The surface this binder covers is mostly helix, with leucine, phenylalanine and methionine side chains set among charged ones, and a neighbouring loop that offers a proline, a threonine and an arginine. It belongs to a DUF2533 family protein from Paenibacillus.

Target sequence: MNVHEAITKHTQKQHAHLERFMELENERELAIEQAVALCAAGLPFNVEPINAATARINSHAQKGISPTRVFVTEEMLREFAKSKR

The binder is a nanobody, numbered sequentially here and not by an antibody scheme.

Starting sequence: QVQLVESGGGLVQAGGSLRLSCAASGNIFRIVWAGWYRQTPGSQRELVATINLNYPGKAGNTNYVDSVKGRFTISGDNAKNTVYLQMSSLKPEDTAVYYCNLLLTDRLGIRSRFYWGQGTQVTVSS

Here is the predicted structure of the unmutated complex.
């Protein structure tokens, strides 16, 4: 592999890495939206889907140029559901 | 609502400099990540630079595509909810519409959303 080919592959890998990160962040966001809706309705809710997505994001972040996200507790979600957005 | 305003583009001669700004306004708390992309007609947007702002107080983790390394600098200022792309030693091949992509989060760091700017034209004449 010559230097030019290596540079092209590196750039394409960075694009794919960020696209995958954006997909994972959207999955986490949808899980948060669902948990917030249940919490606001006074129904049982579960933060595990949020944190499964968070774990995938954080594992992905070890491989490239994307950020980590925080794990969410039930208390954090309740506080968020009460706060003005 | 959240709004992104990109500015700083324009026409510049080869070898010149421009600073692009991407300012977020509205109900936001912090920028945790940003990327600058650029696009020419008929092509997909391509990555230019990224910055990880997730850890206040650390030097930001920046990344650049090889074609702009040493010429472009990405930076962020959460006090102003703004990200910058300083472009120097500009070349005609840098001509493109430049877009910022921001990951904005709430006060607790729980919810986050990606926002894209509208784009700003950079034209580098030979």
């Amino acid at each position: 592999m010559n230097v030019h080919e290596a540079i092209t592959k590196h750039t394409q890998k960075q694009h794919a890495h960020l696209e995958r990160f954006m997909e994972l962040e959207n999955e986490r966001e949808l899980a948060i939206e669902q948990a917030v809706a249940l919490c606001a309705a006074g129904l049982p809710f579960n933060v595990e889907p949020i944190n499964a997505a968070t774990a995938r994001i954080n594992s992905h972040a070890q491989k490239g140029i994307s950020p980590t996200r925080v794990f969410v507790t039930e208390e954090m979600l309740r506080e968020f559901a009460k706060s003005k957005r | 609502q959240v709004q992104l305003v990109e500015s700083g583009g324009g026409l510049v001669q080869a070898g010149g400099s421009l600073r692009l700004s991407c300012a977020a306004s509205g109900n936001i708390f912090r920028i945790v990540w940003a990327g600058w992309y650029r696009q020419t007609p008929g092509s997909q947007r391509e990555l230019v630079a990224t910055i990880n702002l997730n850890y206040p107080g650390k030097a930001g983790n920046t990344n650049y595509v090889d074609s702009v390394k040493g010429r472009f600098t990405i930076s962020g200022d959460n006090a102003k909810n703004t990200v910058y792309l300083q472009m120097s030693s500009l070349k005609p091949e840098d001509t493109a519409v430049y877009y910022c992509n921001l990951l904005l989060t709430d006060r607790l760091g729980i919810r986050s959303r990606f926002y894209w700017g509208q784009g700003t034209q950079v034209t580098v004449s030979s």

All structures and outcomes below come from computation, and none from experiment. At the start, the binder's CDR3 runs across target Phe21, Glu25, Arg69 and Phe80, while CDR1 and CDR2 meet the loop around Pro67. Each mutant is compared with the template, the best design up to that point.

With N27I and R111G, the binder is predicted to bind more strongly. Position 27 in CDR1 makes no lasting contact either way. In CDR3, Arg111 forms a salt bridge with target Glu29 and rests against Ile32 and Phe80, whereas glycine only grazes them. Glycine's flexibility may make up for the loss, though neither mutation is tested alone. Both enter the template.

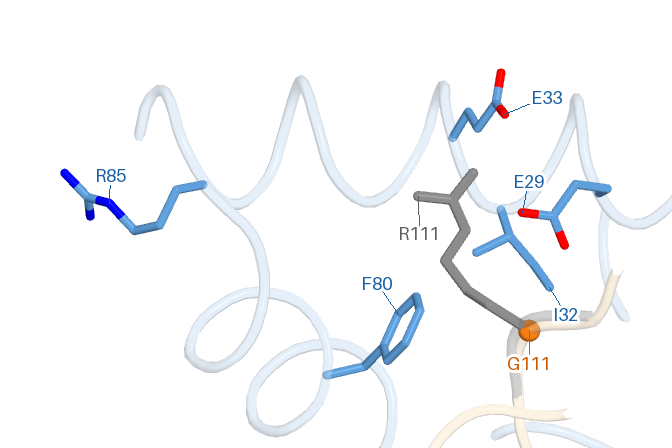
R111G near target Glu29, Ile32 and Phe80, with the old side chain gray, the new one orange and target residues blue. Throughout, dashed lines are the polar contacts of just the one model drawn; the description keeps to bonds found in a majority of the models.

The N54Q, L103M mutant's modelled grip is tighter than before. In CDR2, Gln54 keeps one of asparagine's hydrogen bonds, to the backbone of target Thr68, and adds contact with Pro67. In CDR3, Met103 retains leucine's contacts with target Phe21 and Glu25 and also reaches Arg69, which gains hydrogen bonds from the backbone of binder Ile110 and Gly111. Longer, flexible side chains may bridge to this loop better. Both are kept.

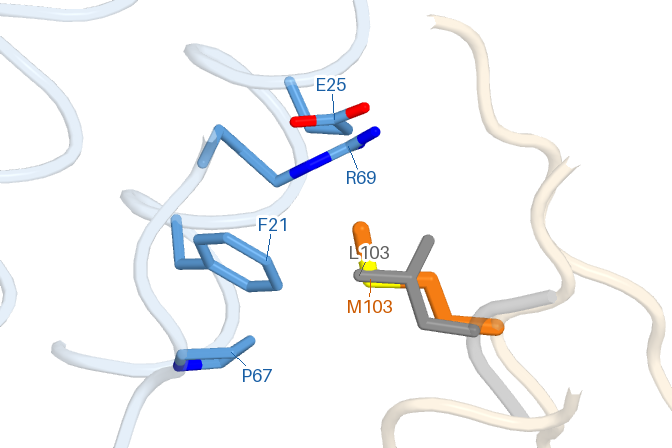
L103M with target Phe21, Glu25, Pro67 and Arg69.

The Q54W, F114G mutant is expected to bind far less avidly than the template, and no reliable binding arrangement emerges. Tryptophan replaces the amide that bonds to target Thr68, while glycine removes the CDR3 ring lying against target Phe21, Met22 and Glu25. Either could be responsible, and both are dropped.

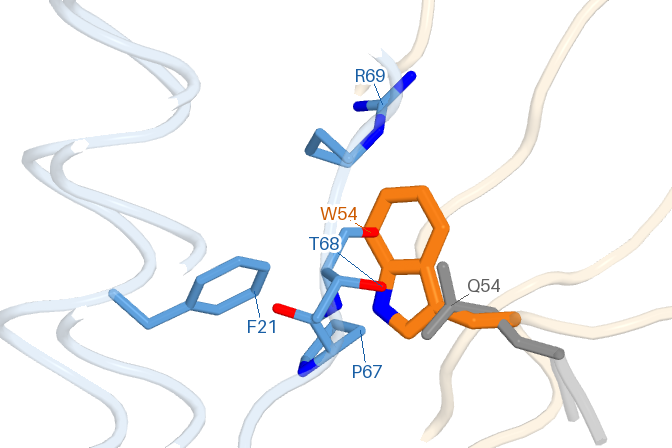
Q54W laid onto the template's pose, with target Phe21, Pro67, Thr68 and Arg69.

The predicted effect of G109A with S112M on affinity is severely detrimental, and the binder's placement becomes uncertain. In the template, Gly109 bonds to target Arg69 through its backbone, and Ser112 hydrogen-bonds with Glu25 and Glu29. Added bulk could disturb this close-fitting stretch of CDR3. Neither is retained.

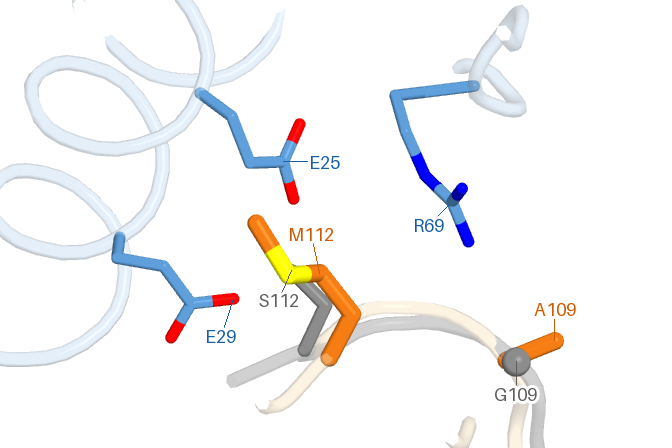
S112M and G109A with target Glu25, Glu29 and Arg69.

For N101P with I110L, computed binding drops sharply, leaving no trustworthy complex. Asn101 only brushes target Met22, but proline could distort the base of CDR3. Ile110 sits against target Met76 and Phe80 and makes backbone bonds to Arg28 and Arg69, a fit that leucine's different branching might upset. The template stands.

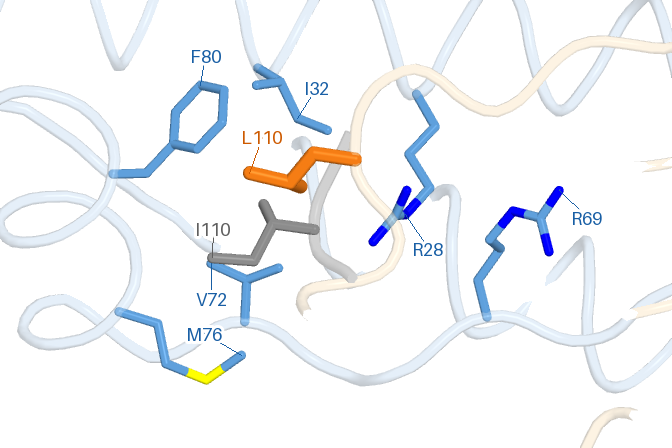
I110L with target Arg28, Arg69, Met76 and Phe80.

If the template takes T105Q and G111W, it is predicted to bind much less strongly, with no dependable docking. Thr105 in CDR3 hardly meets target Arg69, whereas Gly111 bonds to it through the backbone. The original arginine shows that position 111 can hold a long side chain, but a rigid indole may be harder to fit. Both are discarded.

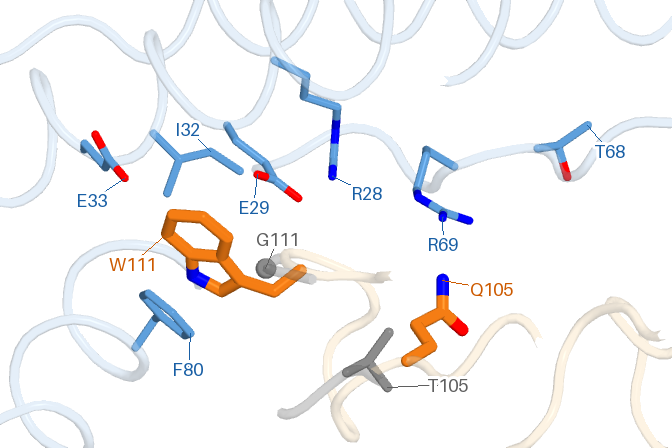
G111W and T105Q with target Glu29, Ile32, Arg69 and Phe80.

The W33L mutant's predicted grip is tighter. In CDR1, tryptophan contacts target Leu18, Met22 and Pro67, and leucine trades Met22 for Phe21. Binder Val32 also meets Pro67, although some framework contacts lapse. As a lone mutation, this suggests that a compact aliphatic group fits the hydrophobic patch better than a broad ring. Leu33 joins the template.

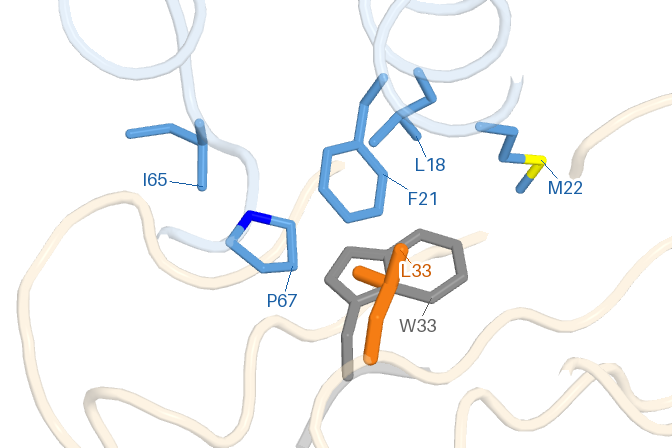
W33L with target Leu18, Phe21, Met22 and Pro67.

The K58E, S112A mutant is expected to bind more avidly than the template. Position 58 in CDR2 has no stable contact with either charge. Ala112 gives up serine's hydrogen bond to target Glu25 but keeps the backbone bond to Glu29, so the hydroxyl appears dispensable. Elsewhere, binder Gln54 gains a bond to target Thr68, and framework Leu47 regains Gln14 and Leu18. The pair is carried forward.

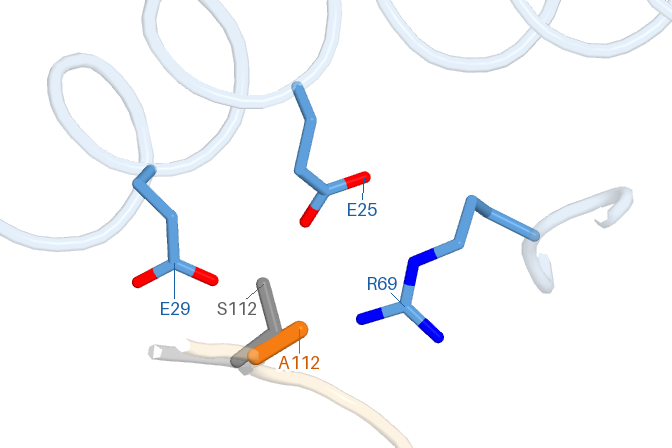
S112A with target Glu25, Glu29 and Arg69.

The expected effect of T105D with F114W on affinity is strongly detrimental. Asp105 turns threonine's glancing contact with target Arg69 into a salt bridge, but binder Gly109 loses its backbone bond to that arginine. Trp114 keeps target Phe21 and Met22 while losing Glu25, and binder Arg113 comes close to the like-charged target Lys84. A new salt bridge evidently guarantees nothing, and the pair is rejected.

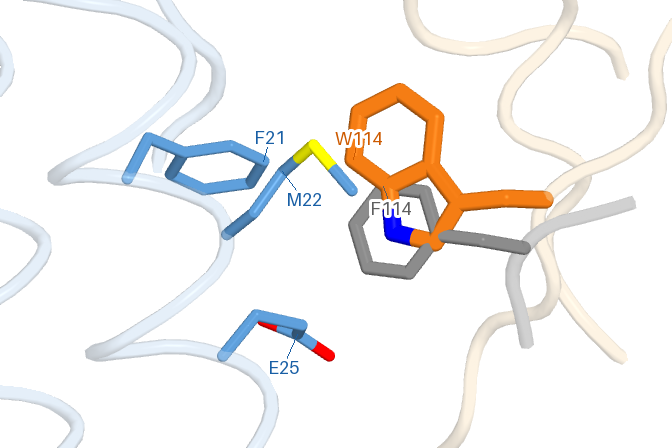
F114W with target Phe21, Met22 and Glu25.

For M103F with G109F, predicted binding falls steeply, and the complex cannot be modelled with confidence. Rings replace both the methionine spanning target Phe21, Glu25 and Arg69 and the glycine bonded to Arg69. Crowding around that arginine is plausible, and neither stays.

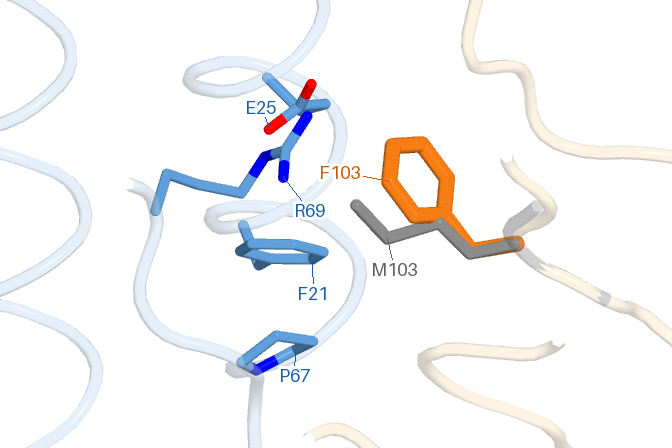
M103F laid onto the template's pose, with target Phe21, Glu25, Pro67 and Arg69.

With V32L and E58T, the binder is predicted to bind less strongly. Leu32 in CDR1 skims target Pro67, as valine does, and now Arg69 too, while position 58 still makes no steady contact. Binder Asp66 gains a hydrogen bond to target Thr11, but the bond from binder Gly109 to Arg69 disappears, perhaps because leucine nudges the arginine. The template is unchanged.

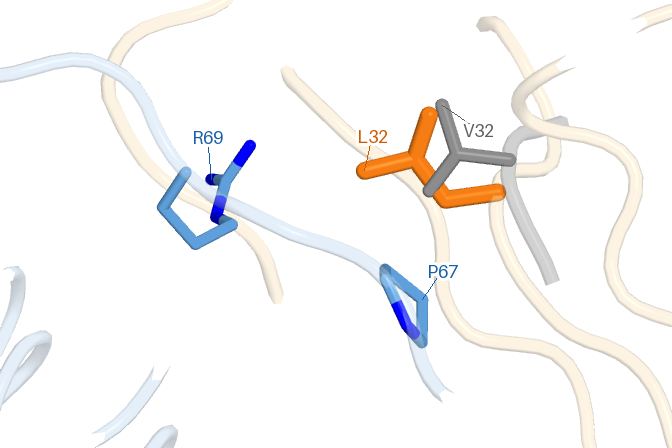
V32L with target Pro67 and Arg69.

The M103I mutant's computed grip is far looser. Isoleucine keeps target Phe21 but loses methionine's contacts with Glu25 and Arg69. This single mutation suggests that hydrophobicity is not enough here, and that the site favors methionine's unbranched reach. Met103 remains.

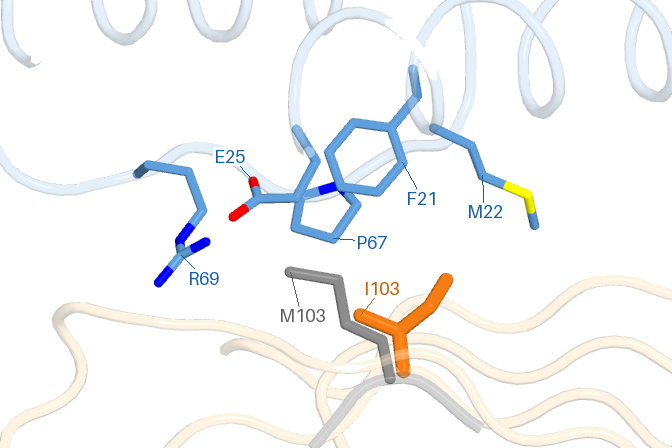
M103I with target Phe21, Glu25 and Arg69.

The V32L, F114W mutant is expected to bind far less avidly than the template. Leu32 now lies firmly against target Pro67 and Arg69, but Trp114 again loses Glu25, and binder Leu47, Thr50 and Gln54 each shed a contact. Both mutants carrying Trp114 fare very poorly, which casts suspicion on the larger ring without isolating it. Neither mutation is adopted.

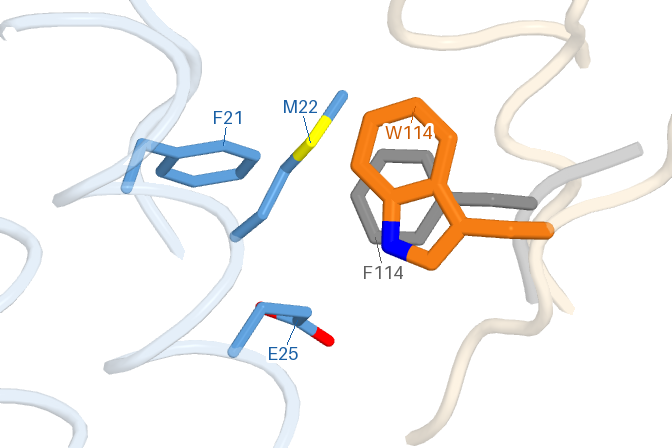
F114W with target Phe21, Met22 and Glu25.

The modelled effect of M103R with A112L on affinity is heavily detrimental, and the binder shifts position. Arg103 contacts target Met22 in place of Phe21, Glu25 and Arg69. Leu112 takes over those three but loses alanine's backbone bond to Glu29. Bulk at 112, or a positive charge near target Arg69, may displace CDR3. Both are set aside.

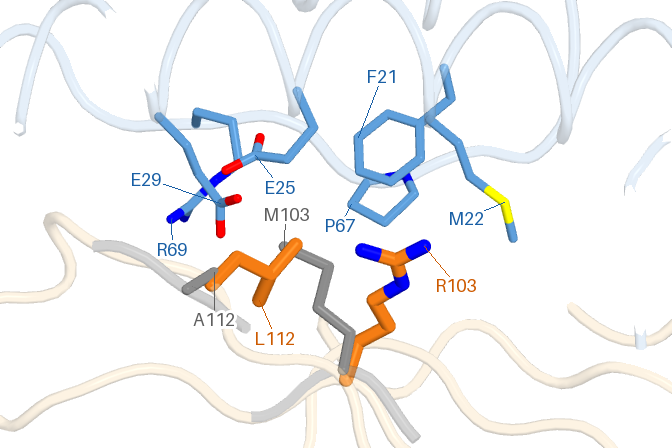
A112L and M103R with target Phe21, Met22, Glu25, Glu29 and Arg69.

For D106L with L108Y, computed binding decreases greatly. In CDR3, Asp106 rests on target Phe80 and Leu108 on Glu79 and Phe80. Leu106 scarcely reaches that ring, Tyr108 makes no lasting contact, and binder Gly109 loses its bond to target Arg69. Shape seems to matter more here than added hydrophobic surface. The template holds.

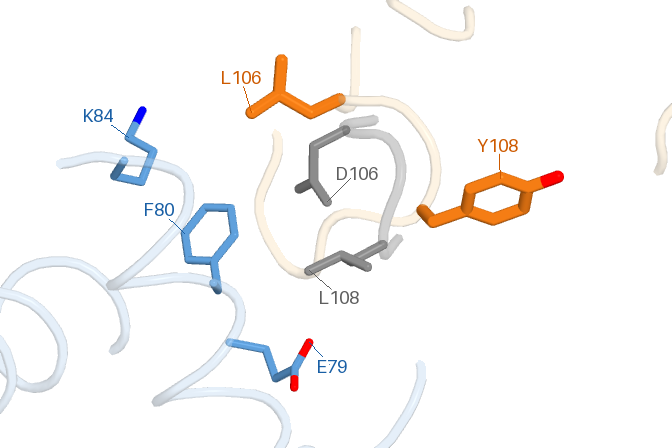
L108Y and D106L with target Glu79, Phe80 and Lys84.

If the template takes L33M, it is predicted to bind less strongly. Methionine meets the same target residues as leucine: Leu18, Phe21 and Pro67. Framework Asn63 gains contacts, while binder Gly109 loses its bond to target Arg69. The local contacts do not explain the decline, and Leu33 stays.

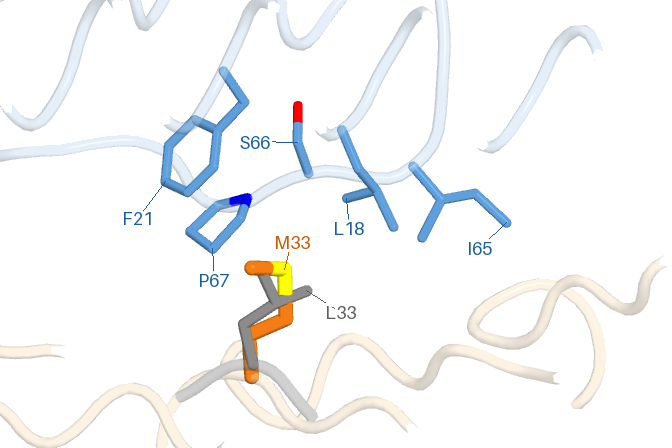
L33M with target Leu18, Phe21 and Pro67.

The best design overall therefore carries N27I, W33L, N54Q, K58E, L103M, R111G and S112A. Its modelled interface is confident, and it is predicted to bind far better than the starting nanobody.

Final sequence: QVQLVESGGGLVQAGGSLRLSCAASGIIFRIVLAGWYRQTPGSQRELVATINLQYPGEAGNTNYVDSVKGRFTISGDNAKNTVYLQMSSLKPEDTAVYYCNLMLTDRLGIGARFYWGQGTQVTVSS

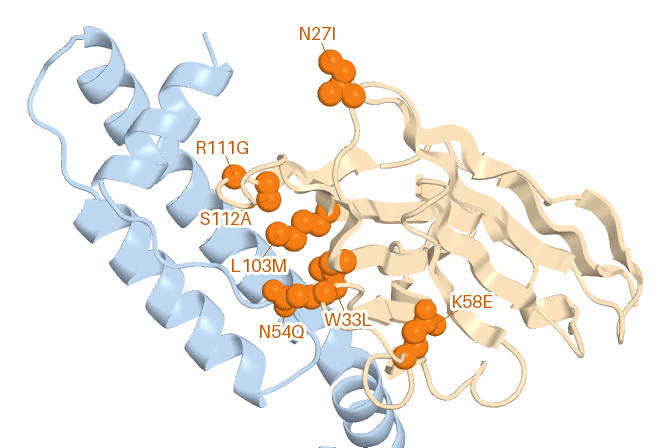
The final complex, with the target pale blue, the binder pale orange and side chains that differ from the start as orange spheres.

Against this target, the predictions favor closely fitted hydrophobic side chains on the patch around target Leu18, Phe21 and Pro67. Single mutations support leucine at binder position 33 over tryptophan or methionine, and methionine at 103 over isoleucine. Paired mutations, which are weaker evidence, support phenylalanine at 114, glutamine at 54 to bond with target Thr68, and Asp106, Leu108 and Ile110 around target Phe80.

They also favor a slim CDR3, with glycine at 109 and 111 and alanine at 112, in a stretch whose backbone bonds to target Arg28, Glu29 and Arg69. Avoid adding bulk there, enlarging or removing the ring at 114, or pursuing a salt bridge at the expense of the backbone bonds to target Arg69.